The target was bacterial molybdopterin converting factor, subunit 1.

Target sequence: MKIEIRLFATFREGRFKKEVWDLPEGTKVIDVLNRLGIKPEEIAILLVNGLDAEPDRVLKDGDYISLFPPVGGG

Starting antibody Fv, with each chain numbered sequentially: VH: QVQLVQSGAEVKKPGASVKVSCKASGYNFTSSRINWMRQAPGQGLEWMGWIAPNVGSTKYADKFQGRVTFTLDTSISTAYMELSRLRSDDTAVYYCARLILMDPPGGFYWGQGTLVTVSS VL: DVVMTQSPLSLPVTLGQPASISCRSSQSVDDDEDMTFLHWYLQKPGQSPQLLIYKISNRASGVPDRFSGSGSGTDFTLKISRVEAEDVGVYYCMQESPFTATFGQGTKLEIK

The predicted pose of the binder on its target:
């Protein structure tokens, strides 16, 4: 299945803005985070198809993930 | 049916704190963030921030940073807003709401509002 | 910070006549790069705000087709083709991004 991954702010550094990955059926958001080297604790906003999603969410073909780190407030 | 039910009206003195609850039902509590807004008498809507149950993150509007705290009790599907060091100009109706980023899954819901009156 | 500016702030309208409300954003609304969206709410007297139009032009469930939204960039418009008595209230545009939401000042629609 094809999943689009959108990274924002400092998550882009050393990575990318947007990529499409071909992933096995049954892949979860947390599996994608592990491959990116991003821990759930580092994420301020985790979206699938523009809606808040849990790391254990099973992905479907055509889903897109958006990941935002904390915005520096101090 | 999706519902956000808020705690009752409160009267507070300046310098006190208030904690407003927002109990969610009719959807998976962790699938949507809870936003907080307020509306002073005769005034417009003002966004205060959000809490995201999925990862436990918060965002506070700059005006309220340092005075407001959002918390959750996921075991009872309830969000809380606590505002400290109250002033008379904090008198307002406070709302919790599900806002939309992309798609409206089953509709968008605001709580009924909680009047907080701050008077000496 | 995004600033949302509505015009007019007070809108007296004759029943059955059209109404138009303008909303301007201080920053461009661009779904593709910023995940930034423009919505319209109606707050009827004594009620919580309710979603009217989302993502510029999409009517929320149960909203009559006499309501329409349009615009792009920084300029947006809500139109009511024929105002009815139940349309009385305060209309807010709202810009939403992943981190923030910002309301316009509101437009009070009244039947004259």
């Amino acid at each position: 299945m094809k999943i689009e991954i959108r990274l924002f702010a400092t998550f882009r550094e050393g990575r990318f803005k947007k990529e499409v990955w071909d992933l096995p059926e049954g892949t979860k958001v947390i599996d994608v985070l592990n491959r990116l080297g991003i821990k759930p604790e580092e994420i301020a906003i985790l979206l699938v198809n523009g809606l808040d999603a849990e790391p254990d969410r099973v992905l479907k073909d055509g889903d897109y993930i958006s990941l935002f780190p904390p915005v520096g407030g101090g | 049916q999706v519902q956000l039910v808020q705690s009752g009206a409160e009267v507070k003195k300046p310098g006190a704190s208030v904690k407003v609850s927002c109990k969610a039902s009719g959807y998976n509590f962790t699938s949507s963030r809870i936003n907080w807004m307020r509306q002073a008498p005769g005034q417009g809507l003002e966004w205060m921030g959000w809490i995201a149950p999925n990862v436990g993150s918060t965002k506070y509007a700059d005006k309220f940073q340092g005075r407001v705290t959002f918390t959750l009790d996921t075991s009872i599907s309830t969000a809380y807003m606590e505002l400290s060091r109250l002033r008379s100009d904090d008198t307002a109706v406070y709302y919790c709401a599900r806002l939309i980023l992309m798609d409206p899954p089953g509709g968008f819901y605001w709580g009924q509002g909680t009047l907080v009156t701050v008077s000496s | 910070d995004v600033v949302m500016t509505q015009s007019p702030l007070s809108l007296p309208v004759t029943l059955g006549q059209p109404a138009s409300i303008s909303c301007r954003s201080s920053q461009s609304v661009d779904d593709d790069e910023d995940m930034t969206f423009l919505h319209w709410y109606l707050q009827k007297p004594g009620q919580s705000p309710q979603l009217l139009i989302y993502k510029i032009s999409n009517r929320a469930s149960g909203v009559p087709d006499r309501f329409s939204g349009s615009g792009s960039g920084t300029d947006f418009t809500l139109k009511i083709s024929r105002v009815e008595a139940e349309d009385v209230g305060v209309y807010y545009c709202m810009q939403e991004s992943p981190f923030t939401a910002t309301f316009g000042q509101g437009t009070k629609l009244e039947i004259k």

All structures and binding effects described here are computed estimates that only experiments could confirm.

## Round 1: VH N54R and VL M35L

VH N54 had hydrogen-bonded to the backbone of target A53, while VL M35 lay against target F8, L47 and F68. The double mutant was predicted to bind more avidly than the starting design and became the template for further substitutions.

R54 met target P40 and E41 and hydrogen-bonded to the I43 backbone. L35 made only glancing contacts, and VL F37 gained target L51. Arginine's reach toward an acidic patch may have helped, though neither substitution was tested alone.

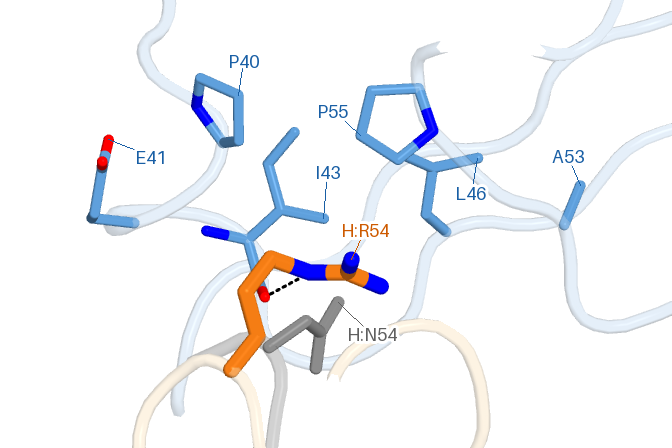
VH N54R near target P40, E41, I43 and A53, with the old binder overlaid on the new pose (old side chain gray, new orange, target blue). These views use one predicted model apiece and draw its polar contacts as dashes; the text counts only contacts that most of the models share.

## Round 2: VH R33S and S57W

VH R33 had touched target I45 and formed a salt bridge with D52, whereas VH S57 only grazed target A44 and P70. For this pair, predicted binding was far lower, and the template stayed.

The variant could not be placed reliably on the target. Serine could not supply the salt bridge, and tryptophan may have been too bulky.

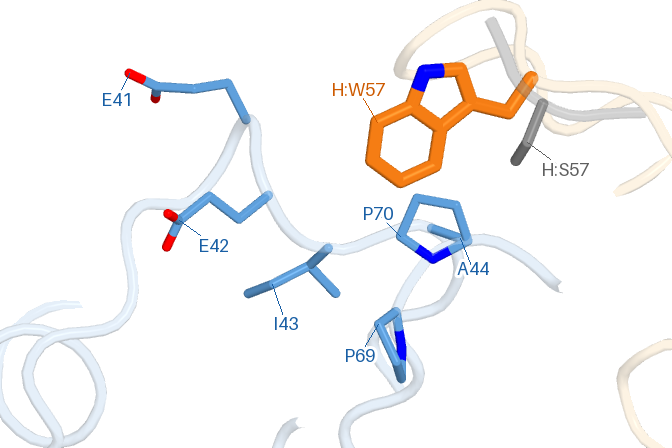
VH S57W near target A44 and P70.

## Round 3: VH R33F, VH L101F and VL F99L

VH R33 had paired with target D52, and VH L101 had touched target L51 and bonded backbone to backbone with D52. VL F99 had rested on target I45 and F68. With these substitutions in place, the binder was expected to bind far more loosely, so they were dropped.

No dependable pose emerged. Losing either the positive charge or the aromatic cover over a hydrophobic patch could have contributed.

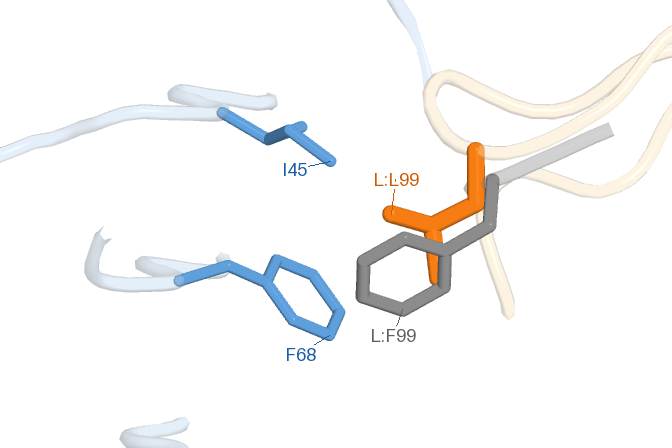
VL F99L near target I45 and F68, with the variant overlaid on the earlier pose.

## Round 4: VL D34Y and P98L

VL D34 had contacted target Y64, including through a backbone hydrogen bond, and VL P98 had lain against target L47 and F68. When modeled, the pair appeared to impair binding and was not kept.

The binder sat differently, with Y34 on target A9 and V71, and L98 on target I45, L47 and F68. The larger side chains perhaps fitted the earlier arrangement poorly.

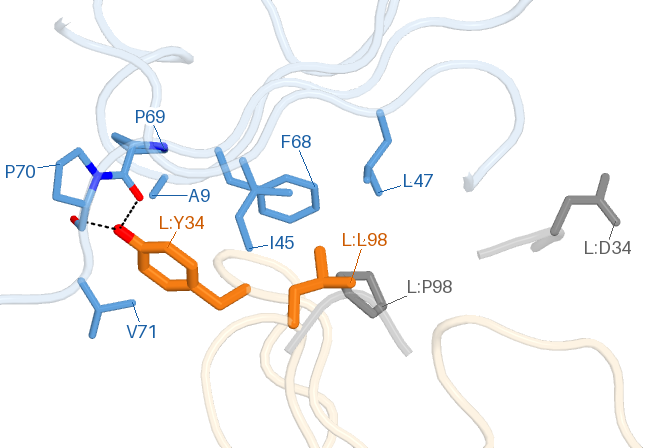
VL P98L and D34Y near target A9, I45, L47, F68 and V71.

## Round 5: VH S57A and VL D34G

VH S57 had brushed target A44 and P70, and VL D34 had leaned on target Y64. This mutant was predicted to bind more avidly and became the template.

A57 only skimmed target A44. G34 kept the backbone hydrogen bond to target Y64 without the packing, and VL K55 lost its bond to the target N49 backbone. These contacts did not explain the gain.

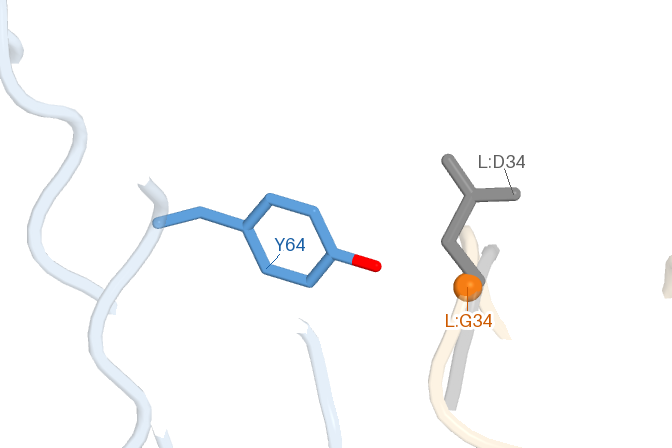
VL D34G beside target Y64.

## Round 6: VH S31L and A52V

VH S31 had rested against target E54, and VH A52 had scarcely reached target A44. For these substitutions, computed binding was lower, leaving the template unchanged.

L31 touched target E54 and P55, V52 met target A44, and VH R54 gained bonds to the target backbone. However, VH R33 lost its backbone hydrogen bond to target D52, and VL E33 its salt bridge with target K18. Such losses may have outweighed the added packing.

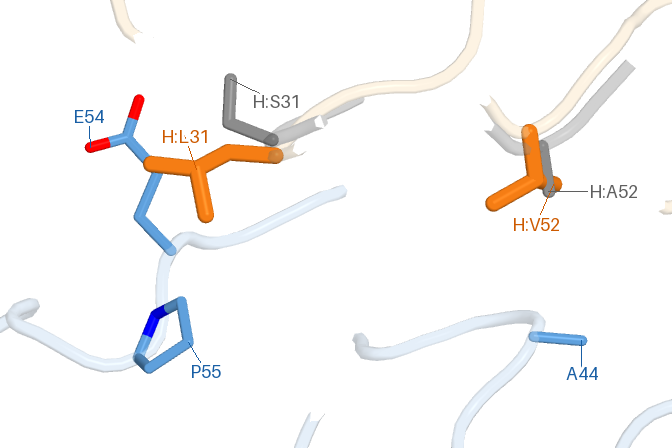
VH S31L and A52V near target A44, E54 and P55.

## Round 7: VH L99A and VL F37Q

VH L99 had made no lasting target contact, while VL F37 had covered target G50 and L51. Once both were replaced, the binder was predicted to bind more tightly, and it became the template.

A99 now touched target D52, and Q37 retained target G50. Elsewhere, VH R98 gained a salt bridge with target E54 and VH R54 a bond to the target P40 backbone, although VH R33 lost its backbone bond to D52. A smaller residue at VH 99 may have let CDR-H3 settle closer.

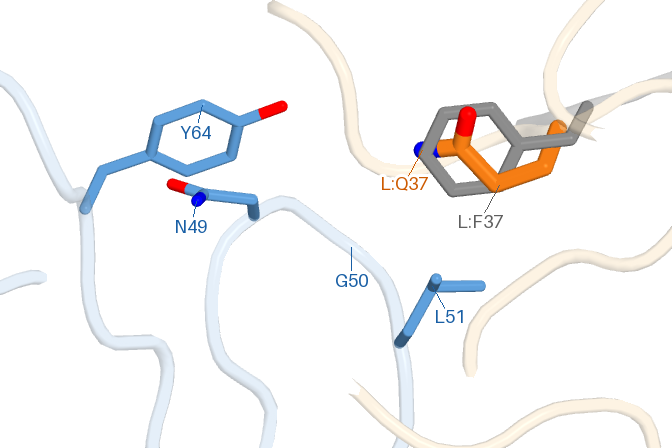
VL F37Q near target G50 and L51.

## Round 8: VH R33H and M102H

VH R33 had retained its salt bridge with target D52, and VH M102 had touched target D52 and A53. In the model, the histidines appeared to impair binding severely, and both were discarded.

The pose was too uncertain to interpret. Histidine is shorter than arginine and mostly uncharged at neutral pH, so it probably made a poor partner for D52.

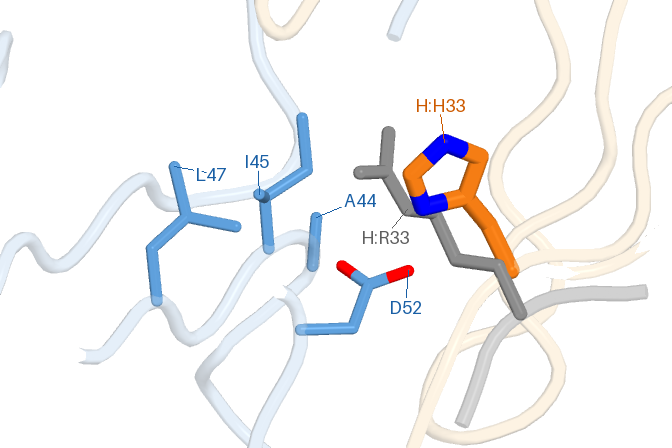
VH R33H near target I45 and D52.

## Round 9: VH S32F and R54Y

VH S32 had lacked a stable contact, whereas VH R54 had hydrogen-bonded to the backbone at target P40 and I43. The mutant was expected to bind far less avidly, so the template stood.

F32 reached target L51, but Y54 lay on target A53 and E54, and VH V55 lost target E42 and A44. Giving up arginine's hydrogen bonds plausibly loosened CDR-H2.

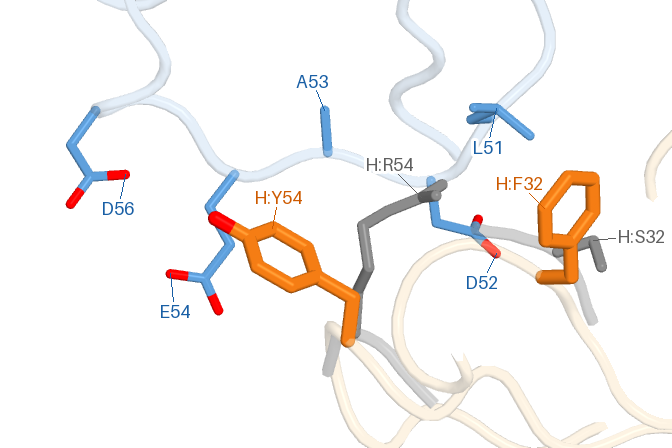
VH R54Y and S32F near target L51, A53 and E54, with the old binder overlaid on the new pose.

## Round 10: VH S31P, R33K and R98S

VH S31 had touched target E54, while VH R33 and R98 had formed salt bridges with target D52 and E54, respectively. For this combination, predicted binding was much lower, and nothing was carried forward.

No trustworthy complex was obtained. Lysine kept the charge but lacked arginine's flat, hydrogen-bonding guanidinium group. Proline's rigidity or the loss of R98 could also have been responsible.

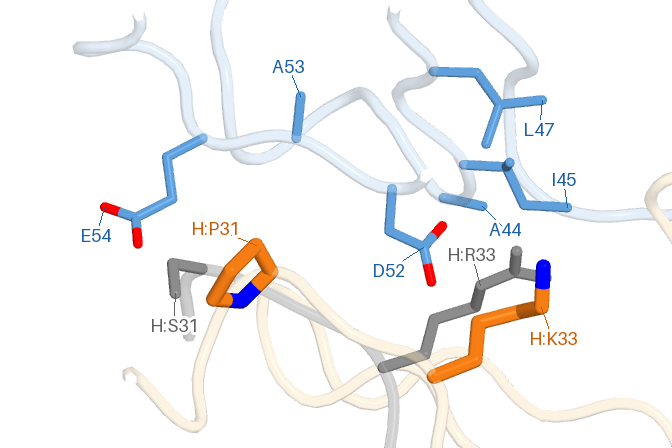
VH R33K and S31P near target I45, D52 and E54.

## Round 11: VH A52W, V55I and D103F

VH A52 had touched target A44, and VH V55 target E42, A44 and P70. VH D103 had contacted target V48, L51 and the D52 backbone, and formed a salt bridge with R57. Once all three changed, the binder was predicted to bind far more loosely, and the template was retained.

Its placement was unresolved. Crowding by tryptophan and removal of the salt bridge were both plausible causes.

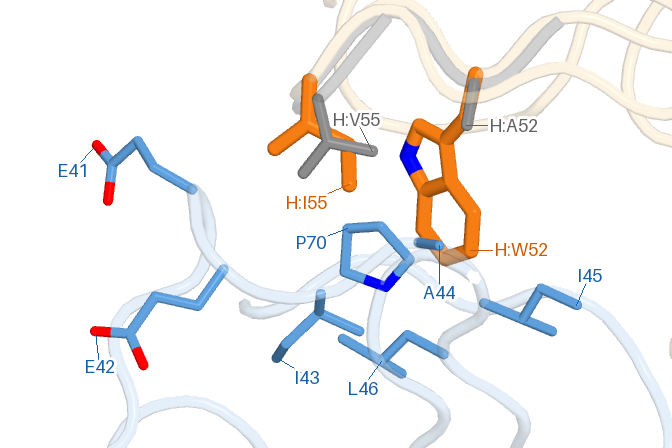
VH V55I and A52W near target E42, A44 and P70, with the variant overlaid on the earlier pose.

## Round 12: VH S31D and A57S

VH S31 had lain against target E54, and VH A57 had lightly brushed target A44 and P70. The modeled pair appeared to leave binding about the same and was not adopted.

D31 touched target E54 and P55, placing like charges close together, while S57 remained marginal. Added contact may have offset the repulsion.

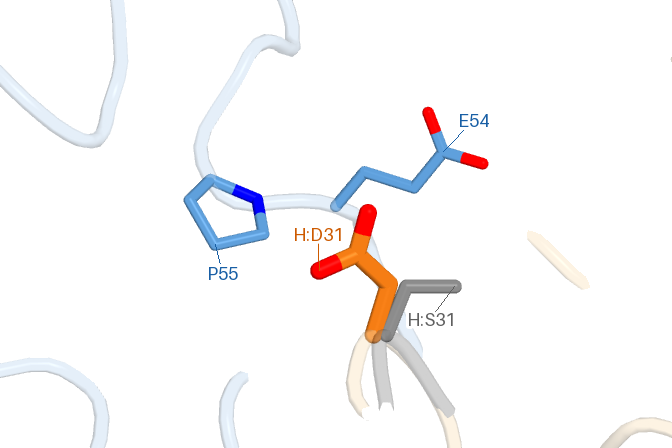
VH S31D beside target E54 and P55.

## Round 13: VH L101I, VH F108Y and VL G34D

VH L101 had touched target L51, VH F108 had no persistent contact, and VL G34 had made a backbone hydrogen bond to target Y64. The triple mutant was predicted to bind more avidly and became the template.

I101 only grazed target L51 and D52, and neither Y108 nor D34 held a contact. Elsewhere, VH S32 met target D52 and VH R33 regained its backbone bond to it, while VH R54 lost its bond to target P40 and VH R98 its salt bridge. The benefit was perhaps indirect, through a better fit around D52.

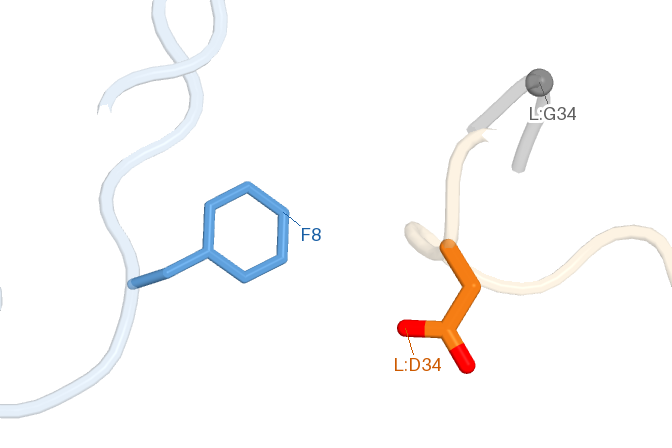
VL G34D near target F8, with the old binder overlaid on the new pose.

## Round 14: VH M102E and VL L35F

VH M102 had nestled among target V48, N49, L51 and R57, bonding backbone to backbone with D52. VL L35 had just reached target F68. For this pair, computed binding was far lower, so the template stayed.

F35 spread across target R6, F8, Y64, S66 and F68. However, E102 merely brushed target L51, and VH A99 and I100 lost their hold on target D52. The cost of burying a charge probably displaced CDR-H3.

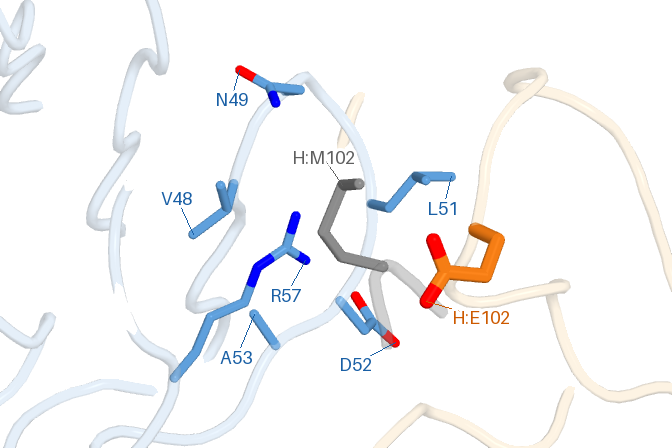
VH M102E near target V48, L51, D52 and R57.

## Round 15: VH S32G and R33Q

VH S32 had touched target D52, which VH R33 held by a salt bridge and a backbone hydrogen bond. With both replaced, the binder was expected to bind much more loosely, and the variant was set aside.

No reliable pose was found. Glutamine lacked the charge to complement D52, and glycine may have made the loop too flexible.

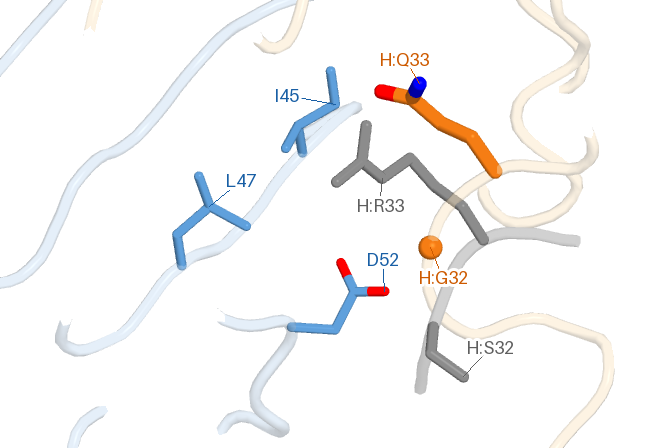
VH R33Q and S32G near target I45, L47 and D52.

## The resulting design

The round 13 template was best overall, with predicted binding far stronger than at the start. It carried VH N54R, S57A, L99A, L101I and F108Y, plus VL M35L and F37Q; VL 34 had returned to aspartate.

Final sequence: VH: QVQLVQSGAEVKKPGASVKVSCKASGYNFTSSRINWMRQAPGQGLEWMGWIAPRVGATKYADKFQGRVTFTLDTSISTAYMELSRLRSDDTAVYYCARAIIMDPPGGYYWGQGTLVTVSS VL: DVVMTQSPLSLPVTLGQPASISCRSSQSVDDDEDLTQLHWYLQKPGQSPQLLIYKISNRASGVPDRFSGSGSGTDFTLKISRVEAEDVGVYYCMQESPFTATFGQGTKLEIK

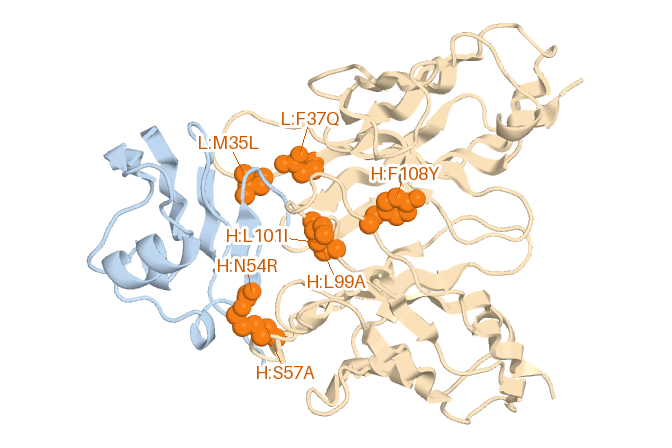
The final complex, with the target pale blue, the binder pale orange and side chains differing from the start as orange spheres.

## What the predictions favored

The predictions favored an interface centered on target D52, with arginine at VH 33 supplying a salt bridge and VH I100 and M102 supplying backbone hydrogen bonds. Every variant lacking R33 fared far worse, even with lysine, although each carried other substitutions. Nearby, the preferred side chains were a flexible, nonpolar methionine at VH 102 and an aspartate at VH 103 facing target R57.

Around this center, the favored design used arginine at VH 54 to reach the target I43 backbone, and VL E33 to pair with target R12. The rings of VH W50, VL P98 and VL F99 covered the target's hydrophobic I45, F68 and V71 patch. Alanine suited VH 52 and 99.

Within the limits of combined substitutions, the predictions argued against replacing VH R33 or R54, enlarging VH 52, or making VH 102 polar. Extra hydrophobic contact did not pay when the hold on target D52 weakened with it.